Q: The target is an FCP1 homology domain-containing protein from Bacillales: MKLIFLDIDGVLVTSNSLIPSDKYFGHTFDPNCVRKFIEILTATKAKIVISSSWREGRTLTQLQSIFRANGLEDCVIGVTPSFNDETIRGIEIQTYLDAFDDLEGFVIIDDEEEMGELEPFLVVTDFRTGITESVKDDVINRLMMNKQ

The starting antibody Fv is: VH: DVQLQESGPSLVKPSQTLSLTCSVTGDSSLRGYGSWIRKFPGNRLEYMGYVMPSGGSSYNPSLKSRISITRDTSKNQYYLDLNSVTTEDTATYYCANRGFAYWGQGTLVTVSA VL: DIVLTQSPATLSVTPGNSVSLSCRASQSISNLLHWYQQKSHESPRLLIKFAFIQSSGIPSRFSGSGSGTDFTLSINSVETEDFGMYFCQQASTPPKTFGGGTKLEIK

Structure prediction before any mutation:
Amino acid sequence: MKLIFLDIDGVLVTSNSLIPSDKYFGHTFDPNCVRKFIEILTATKAKIVISSSWREGRTLTQLQSIFRANGLEDCVIGVTPSFNDETIRGIEIQTYLDAFDDLEGFVIIDDEEEMGELEPFLVVTDFRTGITESVKDDVINRLMMNKQ
Amino acid sequence: DVQLQESGPSLVKPSQTLSLTCSVTGDSSLRGYGSWIRKFPGNRLEYMGYVMPSGGSSYNPSLKSRISITRDTSKNQYYLDLNSVTTEDTATYYCANRGFAYWGQGTLVTVSA
Amino acid sequence: DIVLTQSPATLSVTPGNSVSLSCRASQSISNLLHWYQQKSHESPRLLIKFAFIQSSGIPSRFSGSGSGTDFTLSINSVETEDFGMYFCQQASTPPKTFGGGTKLEIK
Repeated sequence: MKLIFLDIDGVLVTSNSLIPSDKYFGHTFDPNCVRKFIEILTATKAKIVISSSWREGRTLTQLQSIFRANGLEDCVIGVTPSFNDETIRGIEIQTYLDAFDDLEGFVIIDDEEEMGELEPFLVVTDFRTGITESVKDDVINRLMMNKQ
Repeated sequence: DVQLQESGPSLVKPSQTLSLTCSVTGDSSLRGYGSWIRKFPGNRLEYMGYVMPSGGSSYNPSLKSRISITRDTSKNQYYLDLNSVTTEDTATYYCANRGFAYWGQGTLVTVSA
Repeated sequence: DIVLTQSPATLSVTPGNSVSLSCRASQSISNLLHWYQQKSHESPRLLIKFAFIQSSGIPSRFSGSGSGTDFTLSINSVETEDFGMYFCQQASTPPKTFGGGTKLEIK
């Protein structure tokens, strides 16, 4: 299994596309970012674990419905724990990873740079543009890397 | 393959310190951290805490004044110290990785006068 | 602390039949729930992680479902090696906590 730990603000929701949704409380995803994200998912078969603050106060079913409303079906499988203190997001992500003994690979897509020990696995986005062509290519290359 | 093994005394007197060692072999030696869990008579499991590769630790608040979890990366070991034990600390003690995918076989510690 | 309530406390089953074990959380834990098996004189074994993902090497007759507060471990066609204790555990909110367990025994 391959995993993407996914932020939403600055990744799929960008300052270039701040359009309120009529289906949920929040903004719609930037269509340019969604297209590139679909290419990532098609190429890698990765599954999504939400690390975003969007997971706070929402059920997994609600998050899956939000992604479906933006054209992203059957990709979100979970959320990282939220420790509700000033815990670095990397610690929350590592806690999720600790249950895997056979993970093929993972990446983190986030516009924030502080991931502690997980910084080598971070693909950083610009909050204005989110998932660009270069971000997409970097994520695909990392997840499809030869393990020989 | 990862293996964890608990070692230490099987009998401790009240008011003493319970000290256990977890020895780690296999690929996880490069990660250098682990957890302690105990199982009381009657099958109740209690998470005790963990130590990180950095040496930072986190403890169950129910134990925070009595517990210390430390590590020695050169030996691929980490340790449990539980101070001021009582008979209520009688349990089987397990070490495990932080996500509990790998468990030691457990060691029964009896606290008795 | 998050309380996990497992039911039933004991479940008697004839081998070959299917069973479901319940775990209920005192507040939403998303899908951050794990299931463990512990046979007599053995350490716990991780069966299901994150509510529905089988751990490596676990037989396909074990499956998990649920999200939020209500979770189920299902065992299709129980085998004699499946008898023992089953625990759920949450990883959503510190401290990590376990359920009280369900004993699966031969009828």

A: All structures and effects here come from prediction, and no binding has been measured.

Q: With each chain numbered sequentially, H: and L: marking the antibody and target residues unprefixed, what does H:R98->Q/H:Y102->I/L:F52->R do?

A: H:R98 forms a salt bridge with D98 and touches Q94, H:Y102 rests against D101, and L:F52 against I77. Predicted binding is greatly reduced, and no reliable pose emerges. Losing a charge pair and two aromatic contacts could explain it, but their effects cannot be separated.

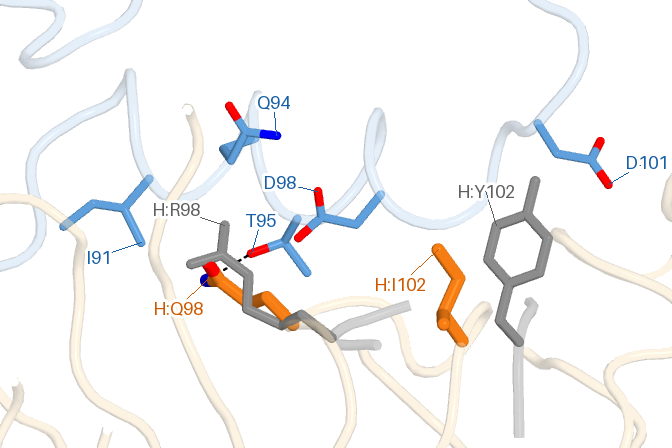
H:R98->Q/H:Y102->I near Q94, D98 and D101, with old side chains gray, new ones orange and target residues blue. In every panel, a dashed line is a polar contact in that particular model; only those that persist from model to model count as bonds in the text.

Q: What about H:P53->I/H:R98->K/H:G99->S?

A: H:P53 grazes E117, H:R98 pairs with D98, and H:G99 brushes D98 and A99. The calculation disfavors this variant and cannot place it with confidence. Lysine keeps the charge, so the cause may lie in the altered loop shapes.

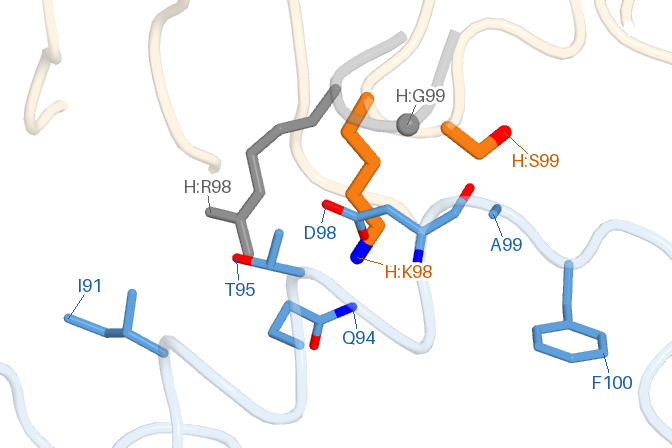
H:R98->K/H:G99->S laid onto the earlier design's pose, near T95, D98 and A99.

Q: And L:S30->Y?

A: The serine, in CDR-L1, only just reaches V79. This mutation is predicted to be helpful, and the variant becomes the reference. Tyrosine lies against R55 and V79 and hydrogen-bonds to the R55 backbone, probably because it spans a gap that serine cannot.

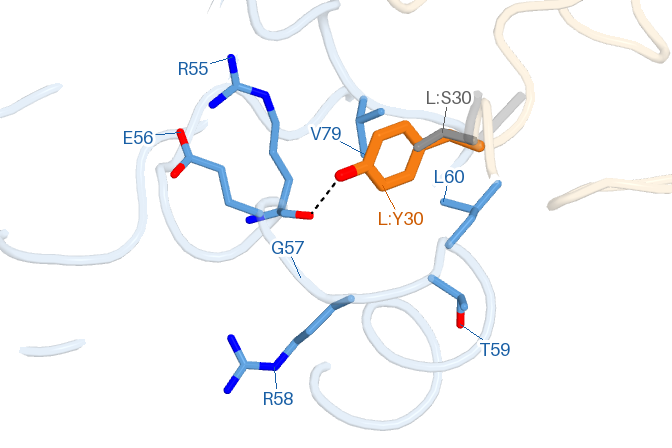
L:S30->Y near R55, L60 and V79.

Q: How does H:R98->F/H:G99->A/L:S56->T fare?

A: H:R98 now bonds to T95 as well as D98. H:G99 skims D98 and A99, and L:S56 skims D101 and D102. The variant is predicted to bind much more weakly, and its placement is uncertain. Phenylalanine can make neither of arginine's polar bonds, though the other mutations may contribute.

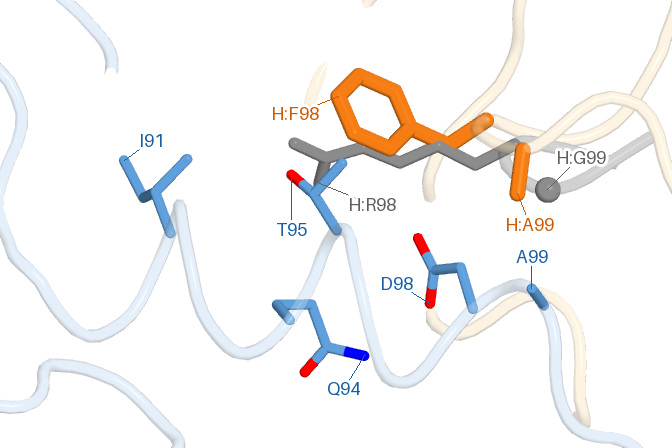
H:R98->F/H:G99->A near T95, D98 and A99.

Q: What happens with L:N31->A?

A: This CDR-L1 asparagine sits against L60 and hydrogen-bonds to the I77 backbone. The mutation is predicted to be very harmful, leaving no dependable pose. As it is the only change, the amide that alanine lacks is probably an anchor.

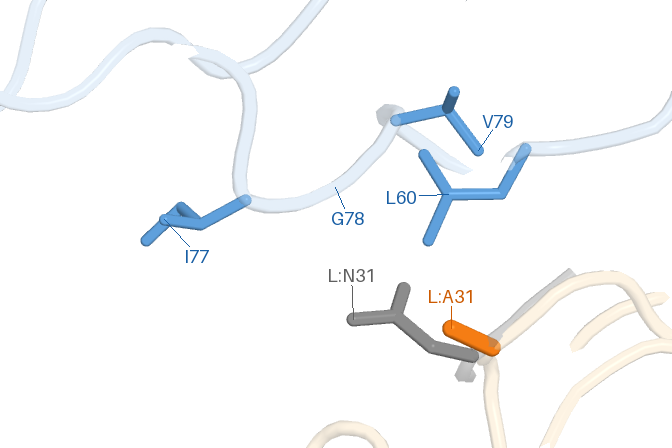
L:N31->A laid onto the earlier design's pose, near L60 and I77.

Q: And L:I53->M/L:A91->I/L:P94->Q?

A: L:I53 lightly touches M1, I77 and F100, L:A91 grazes P81, and L:P94 rests on F83. Predicted binding is improved, making this the reference. L:M53 settles against F100, L:I91 brushes P81 and F83, and L:Q94 stays on F83. L:S92 gains a backbone bond with S82, while H:R98 loses its bonds to T95 and D98. Flexible methionine may fit the hydrophobic patch better, but the credit is shared.

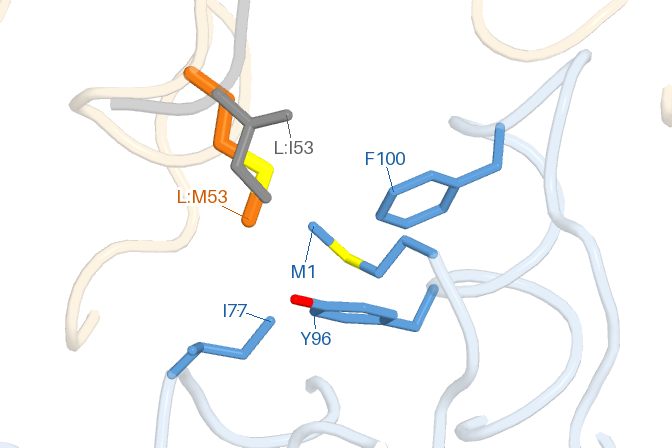
L:I53->M near M1, I77, Y96 and F100.

Q: What about H:G99->N/L:S92->R?

A: Both old residues hydrogen-bond through their backbones, H:G99 with D98 and L:S92 with S82. The calculation strongly disfavors the pair. Yet H:N99 still bonds to D98, L:R92 keeps the S82 bond, and L:Y30 gains contacts, so these do not explain the loss. CDR-H3 may need glycine's flexibility.

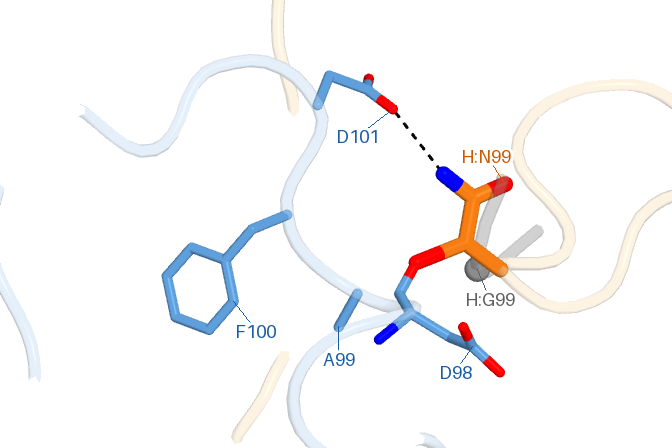
H:G99->N near D98 and A99.

Q: How about H:Y33->S/L:Y30->D/L:F52->S?

A: H:Y33 contacts Q94, T95 and D98, L:Y30 holds R55 and V79, and L:F52 grazes I77. Predicted binding is essentially unchanged, and the reference stays. Both serines lose steady contact and the L:S92 bond disappears, but L:D30 touches L60 and V79 and bonds to the L60 backbone, perhaps compensating.

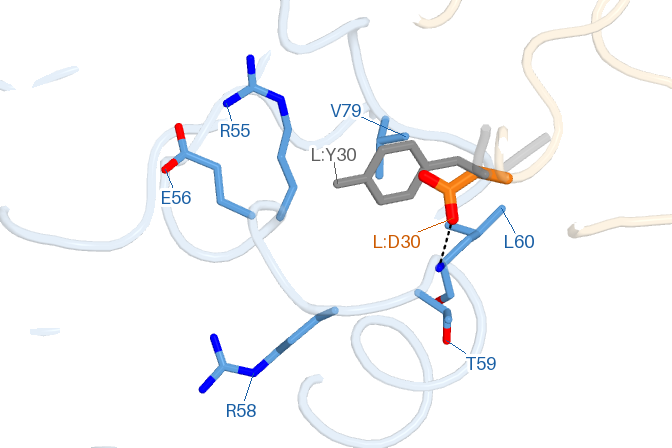
L:Y30->D near R55, L60 and V79.

Q: What does H:R98->K/L:S55->H/L:S56->R do?

A: H:R98 by now only brushes D98 and D101, and neither CDR-L2 serine has a lasting contact. The variant is predicted to bind more tightly and becomes the reference. H:K98 and L:H55 make only light contacts, whereas L:R56 forms a salt bridge with D101 and leans on D102. A long positive side chain suits this acidic loop and is the likeliest contributor.

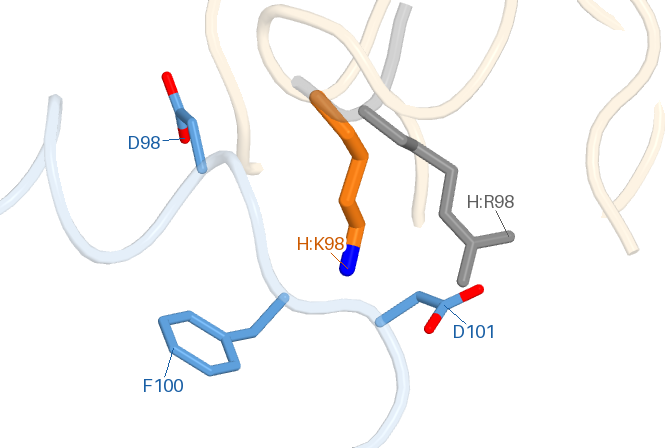
H:R98->K near D98, F100 and D101.

Q: And H:P53->R/L:S92->N?

A: H:P53 grazes E117, and L:S92 skims P81, S82 and F83. The calculation favors the variant, which takes over as the reference. H:R53 has no steady partner, and L:N92 touches as lightly as serine did. Elsewhere, H:K98 gains a salt bridge with D98 and L:Y30 rests on R55, while contacts with Q94 and E117 are lost. The benefit may be indirect.

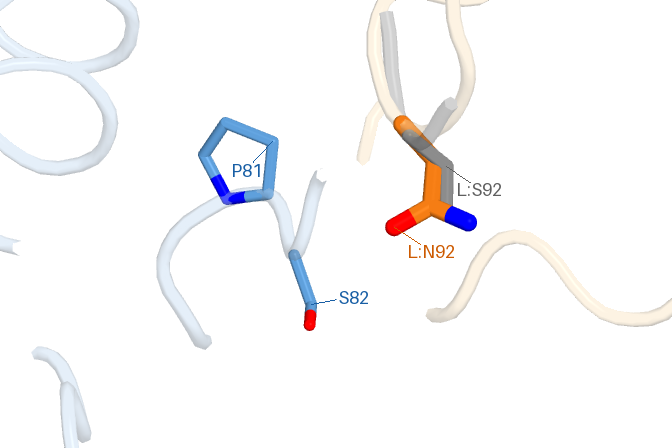
L:S92->N near P81 and S82.

Q: What about H:S58->Y/L:Y30->Q/L:K96->P?

A: Only L:Y30 steadily touches the target, at R55 and V79. The combination is predicted to be harmless but no real gain, so it is not kept. The other two positions remain out of contact. L:Q30 keeps V79 and bonds to the backbones of R55, R58 and L60, suggesting that an amide can stand in for tyrosine.

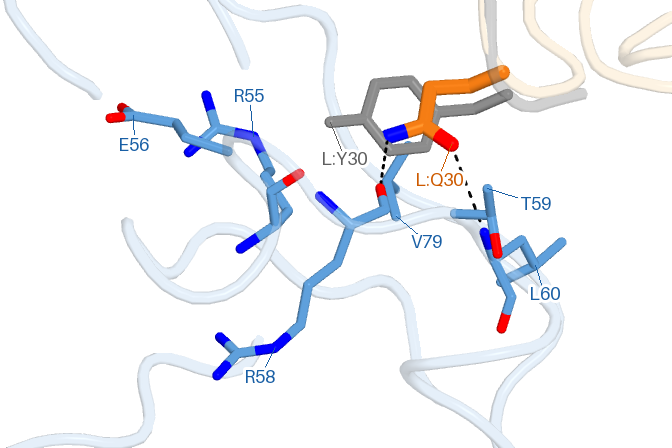
L:Y30->Q near R55, R58, L60 and V79.

Q: And H:S29->I/L:Y30->Q/L:R56->S?

A: H:S29 has no stable contact, L:Y30 holds R55 and V79, and L:R56 pairs with D101. Predicted binding is reduced. L:Q30 again bonds to the target backbone, and L:S56 hydrogen-bonds to D101 and D102, but the salt bridges to D101 and D98 both vanish. Since L:Q30 was just tolerated, the lost charge pairs are the likelier cause.

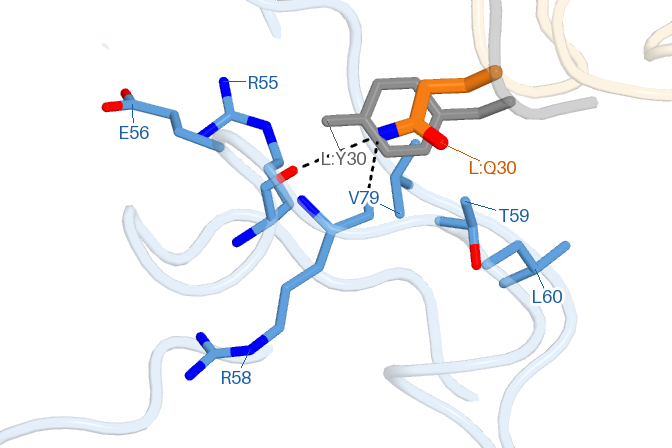
L:Y30->Q near R55, R58 and V79.

Q: How does L:F50->I/L:M53->Y/L:R56->K fare?

A: L:F50 lies against Y96, A99 and F100, L:M53 against M1, I77 and F100, and L:R56 pairs with D101. The variant is predicted to bind more weakly. L:I50 keeps its partners, but L:Y53 retains only F100, L:K56 hardly reaches D101, and H:Y102 lets go of D101. Looser packing and a poorer grip on that aspartate probably both matter.

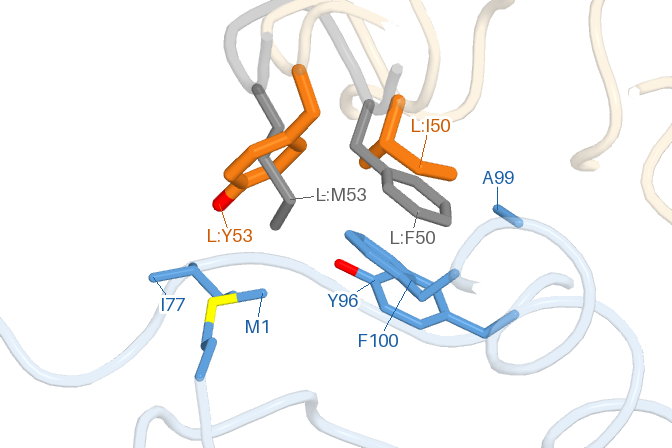
L:F50->I/L:M53->Y near M1, I77, Y96, A99 and F100.

Q: What about L:Y30->F/L:K49->F/L:M53->E?

A: L:Y30 bonds to the R55 backbone, framework residue L:K49 bonds to the A99 backbone, and L:M53 covers M1, I77 and F100. These mutations are predicted to be very harmful. Both phenylalanines still nestle against the target but cannot make those bonds, and L:E53 merely grazes M1. Glutamate likely suits the hydrophobic patch poorly.

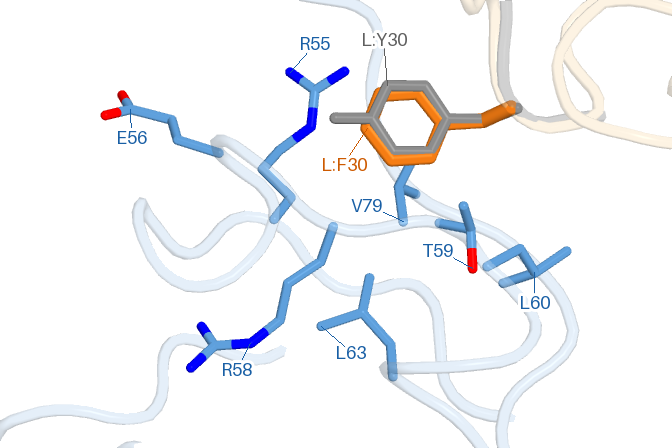
L:Y30->F near R55, T59 and V79.

Q: And H:Y102->F/L:K49->R?

A: H:Y102 hydrogen-bonds to D101, and L:K49 bonds to A99 while resting on A99 and F100. Predicted binding is sharply reduced. H:F102 loses steady contact. L:R49 keeps the A99 bond but leans on D101 instead, and L:F52 and L:M53 lose contact with I77. The missing hydroxyl, the bulkier arginine or both may be responsible.

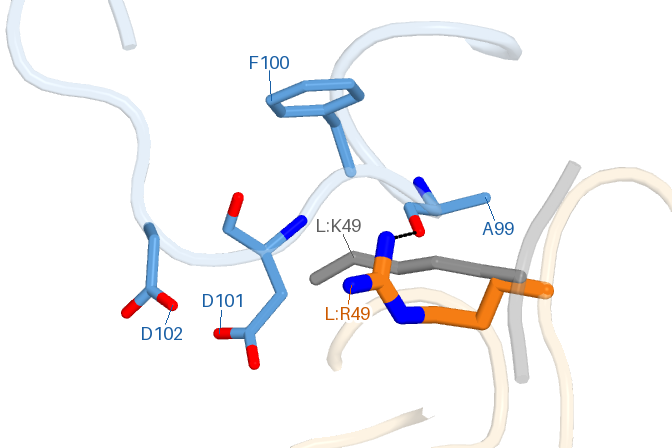
L:K49->R near A99, F100 and D101.

Q: Which design is best overall?

A: The reference reached with H:P53->R/L:S92->N, which also carries L:S30->Y, L:I53->M/L:A91->I/L:P94->Q and H:R98->K/L:S55->H/L:S56->R. It is predicted to bind far more tightly than the start, with a confidently modelled interface: VH: DVQLQESGPSLVKPSQTLSLTCSVTGDSSLRGYGSWIRKFPGNRLEYMGYVMRSGGSSYNPSLKSRISITRDTSKNQYYLDLNSVTTEDTATYYCANKGFAYWGQGTLVTVSA VL: DIVLTQSPATLSVTPGNSVSLSCRASQSIYNLLHWYQQKSHESPRLLIKFAFMQHRGIPSRFSGSGSGTDFTLSINSVETEDFGMYFCQQINTQPKTFGGGTKLEIK

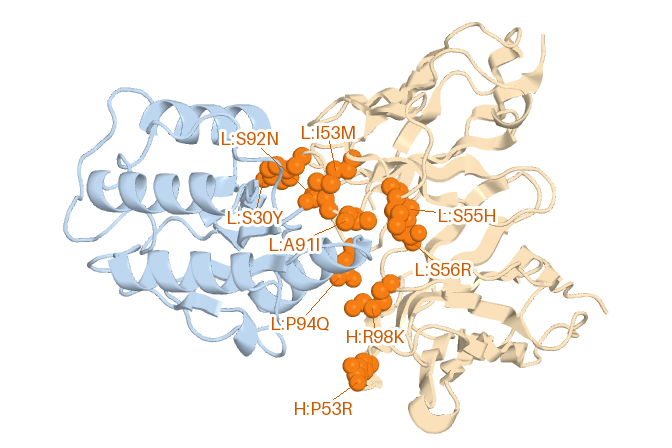
The whole final complex, target pale blue and binder pale orange, with side chains that differ from the start as orange spheres.

Q: What does this target want from a binder?

A: The predictions favor side chains that hydrogen-bond to its exposed backbone: asparagine at L:31 for I77, lysine at L:49 for A99, and tyrosine at L:30 for R55, where glutamine or aspartate may substitute. They favor hydrophobic L:F50, L:F52 and L:M53 over M1, I77, Y96, A99 and F100, with L:L32 on P81 and L:Q94 on F83. The acidic stretch suits H:K98 at D98, and L:R56 and the H:Y102 hydroxyl at D101.

The clearest thing to avoid is stripping the amide from L:N31. With less certainty, since the mutations came in groups, the predictions disfavor replacing H:G99, L:K49, L:R56 or H:Y102, removing the charge at H:98, or putting an acid at L:53.